Side-chain swaps in an antibody Fv against mRNA interferase

The target was mRNA interferase: MDYQWNIFWADLNPVKGSEQAGIRPVLVVSEEAVNQALPIVTVLCITSLKPGRKIYPIEVMLTPEDSHLPQSSIVMAHQVRSISKDRLTGKCGYIDNDVCKEKIKNVIRLYLDLL

The starting Fv, numbered sequentially along each chain, was: VH: QVQLVQSGAEVKKPGASVKVSCKAFGYTFTDYYIHWVRQAPGQGLEWVGWILIDSGKTNYAQKFQGRVTMTRDTSISTAYMELSRLRSDDTAVYYCARLEWDSERQELSVYWGQGTMVTVSS VL: DIQMTQSPSSVSASVGDRVTIACRASQSDEIDINWYQQRPGKAPQLLIYALSFRPSGVPSRFSGSGSGTDFTLTINSLQPEDFATYYCQQLEGGIMTFGGGTKLEIK

All structures and effects on binding described here came from computational prediction, not from laboratory measurement.

Step 1, heavy-chain E100→T/Q106→M, was predicted to be a strongly affinity-reducing change from the starting design, the first reference. Heavy-chain Q106 had rested against target G22 and hydrogen-bonded to the backbone of target I23, while E100 had only grazed target Q71. Methionine lacks glutamine's polar amide, which may have mattered, but the variant could not be placed reliably on the target.

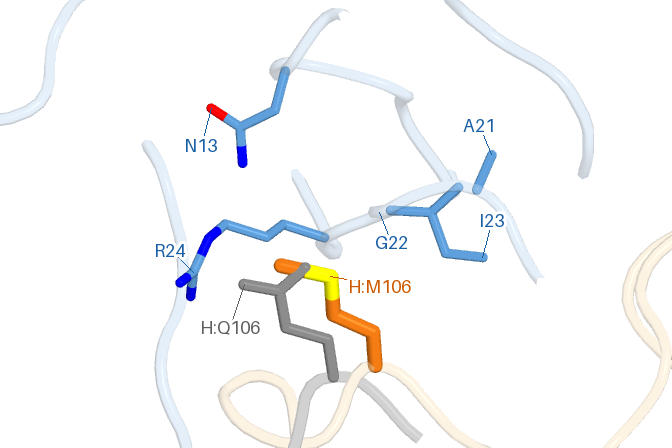
Heavy-chain Q106→M near target G22, I23 and R24, with the old side chain gray, the new one orange and target residues blue. These views use one predicted model apiece and draw its polar contacts as dashes; some don't hold up in repeat predictions, and the text doesn't count them.

In step 2, light-chain D32→Y/G93→F was predicted to bind worse than the reference. The tyrosine kept a hydrogen bond to target W9, and the phenylalanine reached target K91, G93 and Y94. However, heavy-chain Y33 and S103 lost hydrogen bonds to the target backbone, suggesting that the added bulk disturbed the fit elsewhere.

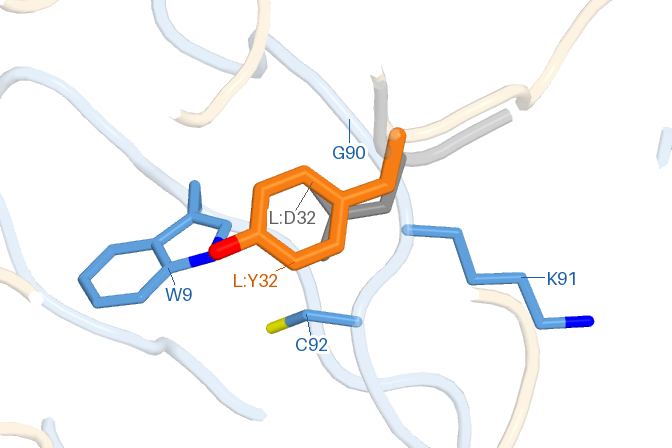
Light-chain D32→Y beside target W9, G90, K91 and C92.

In step 3, adding heavy-chain L52→F/D102→I and light-chain A50→L/F53→Y was expected to make binding much weaker. Isoleucine could not preserve the salt bridge from heavy-chain D102 to target K50, and the other swaps enlarged side chains already touching target P64, E65, W9 and I23. Lost charge and crowding were both plausible causes, but no dependable structure emerged.

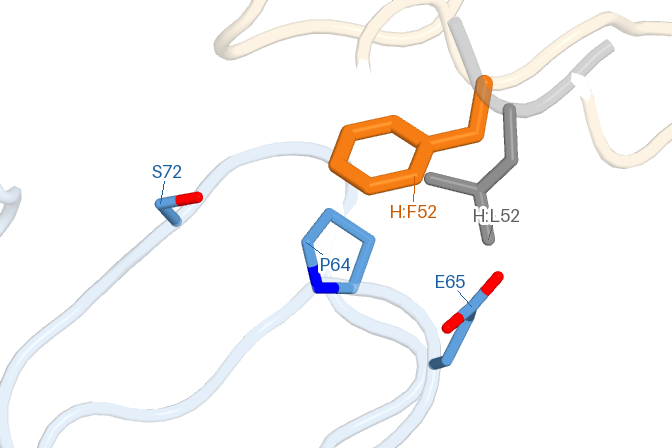
Heavy-chain L52→F beside target P64, E65 and S72.

The step 4 variant, heavy-chain D31→A/Y32→T/Y33→T/S103→N, showed greatly reduced binding in the prediction. The first three positions had lain along target P64 and P70 to S72, while the small serine had hydrogen-bonded to target T47 and S48. The new arrangement was uncertain, and no single swap could be blamed.

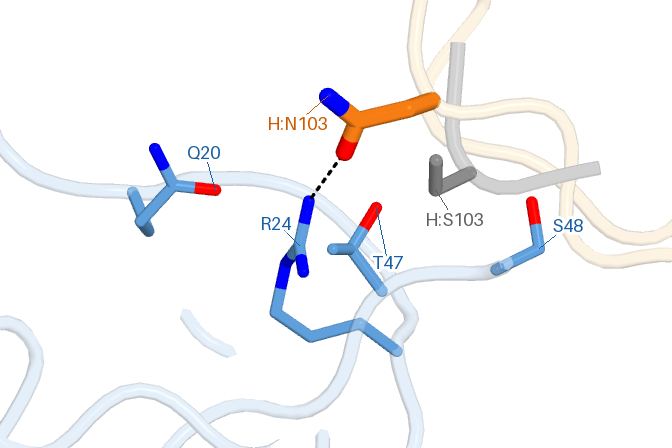
Heavy-chain S103→N near target R24, T47 and S48.

Step 5, heavy-chain L108→F with light-chain S52→R, was computed to be affinity-enhancing and became the reference. Neither original residue had made steady contact. The phenylalanine now met target W9, whose broad indole ring suits an aromatic partner, while the arginine only brushed target D11 and T89. The ring contact was a likely contributor, although the swaps were not tested apart.

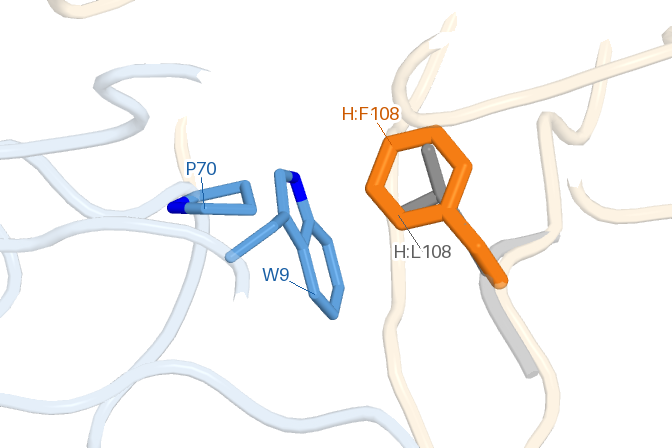
Heavy-chain L108→F with target W9 and P70.

In step 6, light-chain E30→I/G93→K was predicted to bind about as well as the reference and was not kept. Position 30 traded target M1 for Y3, F8 and G90, the lysine lay against target Y94, and light-chain R52 gained a salt bridge to target D11. These contacts did not explain the lack of a net gain.

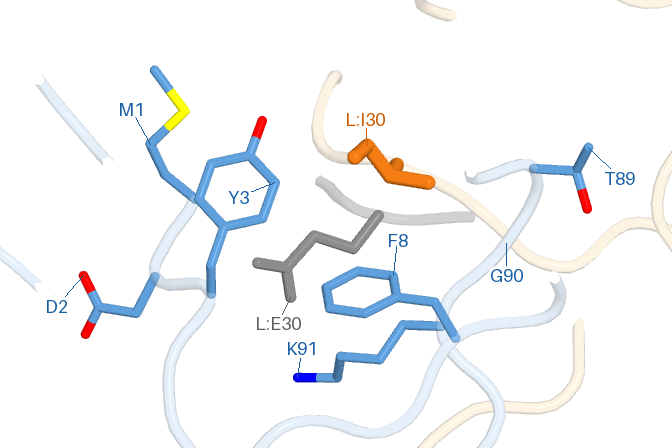
Light-chain E30→I among target M1, Y3, F8 and G90.

In step 7, adding heavy-chain L52→H/W101→T/E104→A and light-chain F53→V was expected to weaken binding severely. Heavy-chain W101 had filled a site lined by target W9, P25, I46, T47, S48, P70 and Q71, and light-chain F53 had covered target I23 and T89. Much smaller side chains probably could not span these surfaces, though the modelled complex was too uncertain to tell.

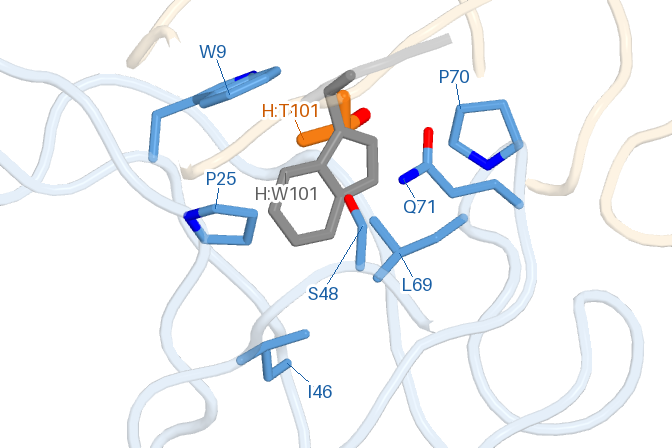
Heavy-chain W101→T among target W9, P25, I46 and P70.

The step 8 variant, heavy-chain S55→K/W101→V, showed sharply reduced predicted binding. The lysine formed a salt bridge with target E65. Valine still touched target W9, P25 and P70 but no longer reached I46 or T47, and heavy-chain D31, L52 and S103 also lost contacts. The new charge pair apparently could not make up for an underfilled tryptophan site.

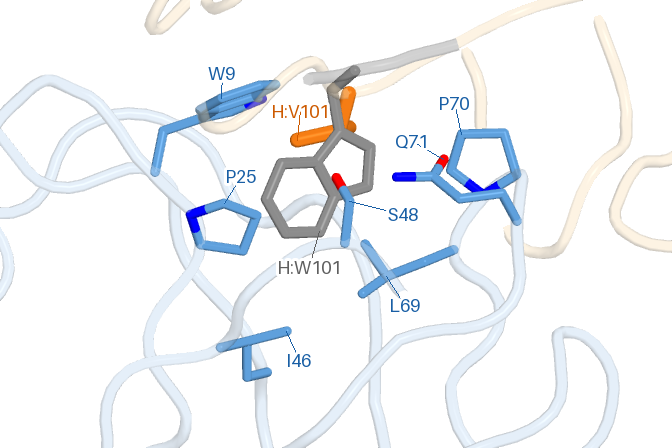
Heavy-chain W101→V among target W9, P25, I46 and S48.

Step 9, heavy-chain Y33→H with light-chain E30→I, was modelled as affinity-enhancing and became the reference. Histidine stayed against target P64 and P70 but gave up the hydrogen bond to the P64 backbone. Isoleucine kept target M1 and added F8 and G90, and light-chain D29 also reached target M1. That largely nonpolar patch plausibly suited isoleucine, yet the same swap had brought no gain in step 6, so its companions seemed to matter.

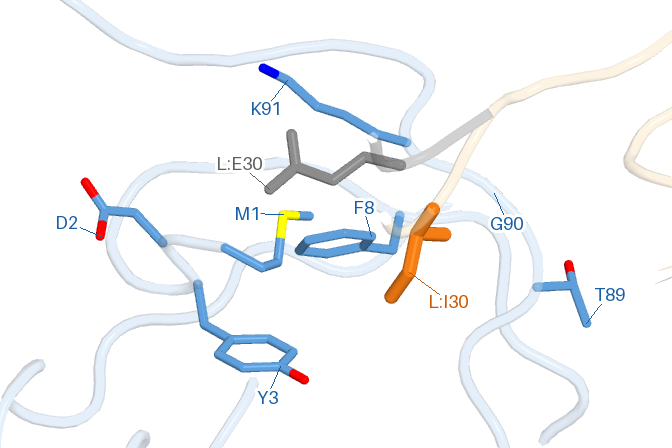
Light-chain E30→I near target M1, F8, G90 and K91.

In step 10, light-chain L51→F/R52→S was computed to bind worse than the reference. Phenylalanine made fuller contact with target T89, but serine lost the salt bridge that arginine by now formed with target D11. The long, positive side chain appeared to be worth more than the extra packing.

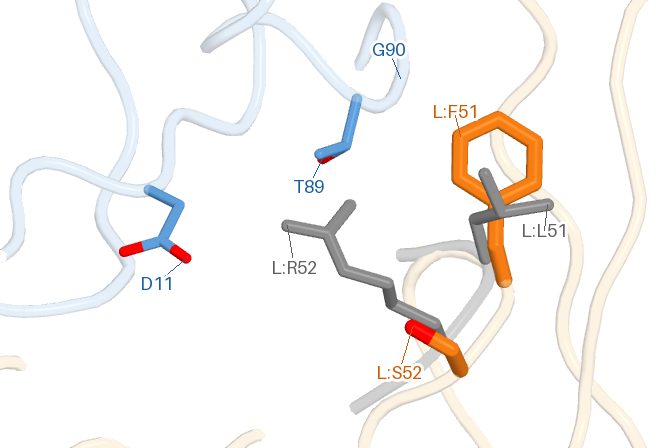
Light-chain L51→F/R52→S beside target D11, T89 and G90.

In step 11, adding heavy-chain D31→S/H33→S/E100→T and light-chain A50→T was expected to make binding far weaker. The aspartate had hydrogen-bonded to target S72, the histidine had leaned on target P64 and P70, and the alanine had sat against target W9. Removing a ring from the prolines or crowding W9 might have been responsible, but there was no trustworthy binding geometry to check.

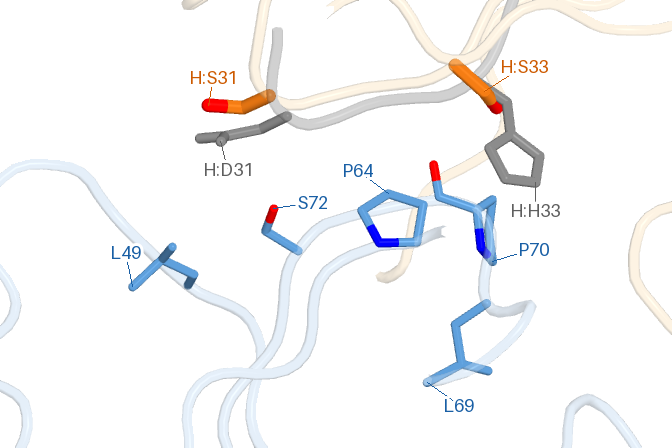
Heavy-chain D31→S/H33→S, laid onto the earlier design's pose, near target P64, P70 and S72.

The step 12 variant, heavy-chain H33→Y/S109→T, showed essentially unchanged predicted binding, and the reference stood. Tyrosine contacted target P64 and P70 as histidine had, though without the backbone hydrogen bond to P70. Neither residue at heavy-chain position 109 engaged the target steadily. Either ring therefore seemed acceptable against the prolines.

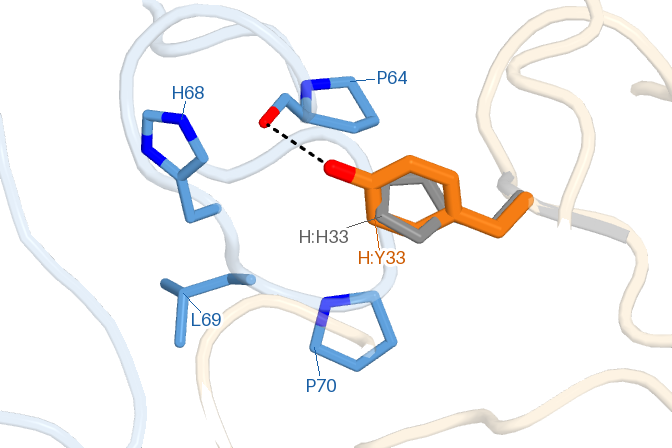
Heavy-chain H33→Y beside target P64, H68 and P70.

Step 13, heavy-chain D31→N/Y32→V/D54→I with light-chain G93→V, was predicted to be affinity-reducing. Heavy-chain position 31 lost its hydrogen bonds to target S72, position 32 largely withdrew from target Q71, and position 54 still made no steady contact. Heavy-chain H33 also let go of target P70. Loosening this loop probably outweighed the light-chain valine's closer contact with target H68 and Y94.

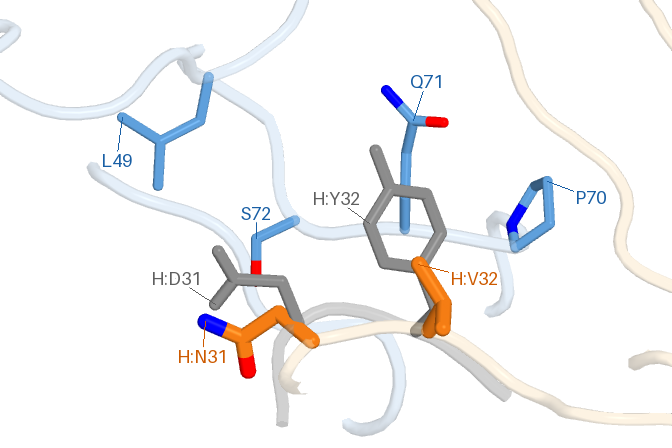
Heavy-chain D31→N/Y32→V near target P70, Q71 and S72.

In step 14, heavy-chain H33→Y/D54→G/E104→D with light-chain G94→M was predicted to bind better than the reference and replaced it. Tyrosine regained the hydrogen bond to the target P64 backbone, the new aspartate formed a salt bridge with target K50, and methionine settled against target P70. The new glycine made no lasting contact, and heavy-chain D31 lost its hold on target S72. Since restoring tyrosine had not helped in step 12, the charge pair and nonpolar packing were likelier contributors, though neither was isolated.

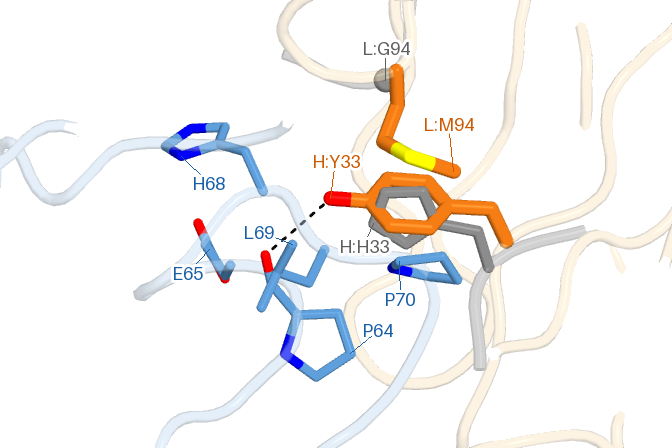
Heavy-chain H33→Y and light-chain G94→M around target P64, H68 and P70.

In step 15, adding heavy-chain L52→Q/W101→R was expected to make binding much weaker. Glutamine preserved leucine's contacts with target P64 and E65. Arginine retained target W9, P25 and the backbone hydrogen bond to Q71, but lost target R24, I46, T47 and S48. This suggested that a flexible, charged side chain was a poor substitute for the flat indole.

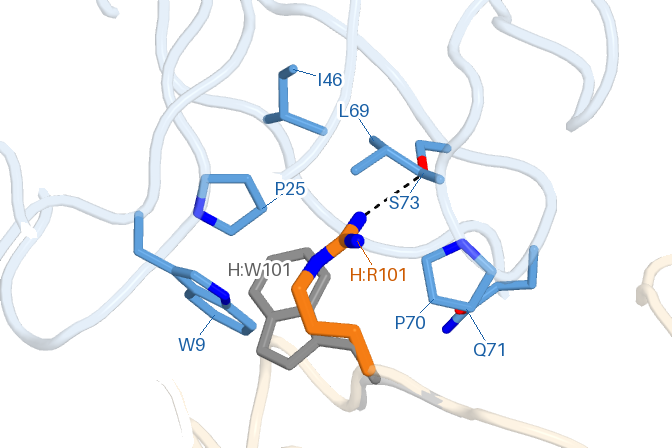
Heavy-chain W101→R among target W9, P25, I46 and Q71.

The best design was that of step 14, predicted to bind far better than the start and with a confidently modelled interface. It carried heavy-chain D54→G/E104→D/L108→F and light-chain E30→I/S52→R/G94→M.

Its sequence was: VH: QVQLVQSGAEVKKPGASVKVSCKAFGYTFTDYYIHWVRQAPGQGLEWVGWILIGSGKTNYAQKFQGRVTMTRDTSISTAYMELSRLRSDDTAVYYCARLEWDSDRQEFSVYWGQGTMVTVSS VL: DIQMTQSPSSVSASVGDRVTIACRASQSDIIDINWYQQRPGKAPQLLIYALRFRPSGVPSRFSGSGSGTDFTLTINSLQPEDFATYYCQQLEGMIMTFGGGTKLEIK

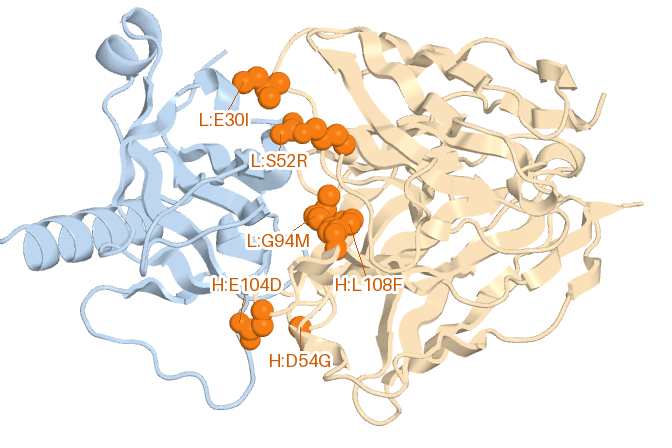
The whole final complex, with the target pale blue, the binder pale orange and side chains that differ from the start as orange spheres.

Overall, the predictions favored an aromatic core: heavy-chain W101 against target W9, P25 and I46, heavy-chain F108 beside target W9, and tyrosine or histidine at heavy-chain position 33 over target P64 and P70. Around it they favored designs with nonpolar light-chain I30 and M94 facing target F8 and P70, respectively, and with matched charges: acidic heavy-chain residues 102 and 104 at target K50, and basic light-chain R52 at target D11. Every improved design also kept the hydrogen bonds available from polar heavy-chain S103 and Q106.

The predictions argued most consistently against replacing heavy-chain W101, since every such variant fared far worse. They also disfavored removing the rings at heavy-chain positions 32 and 33, enlarging light-chain A50, or giving up the salt bridges to target K50 and D11, although each of these lessons came from swaps made in combination.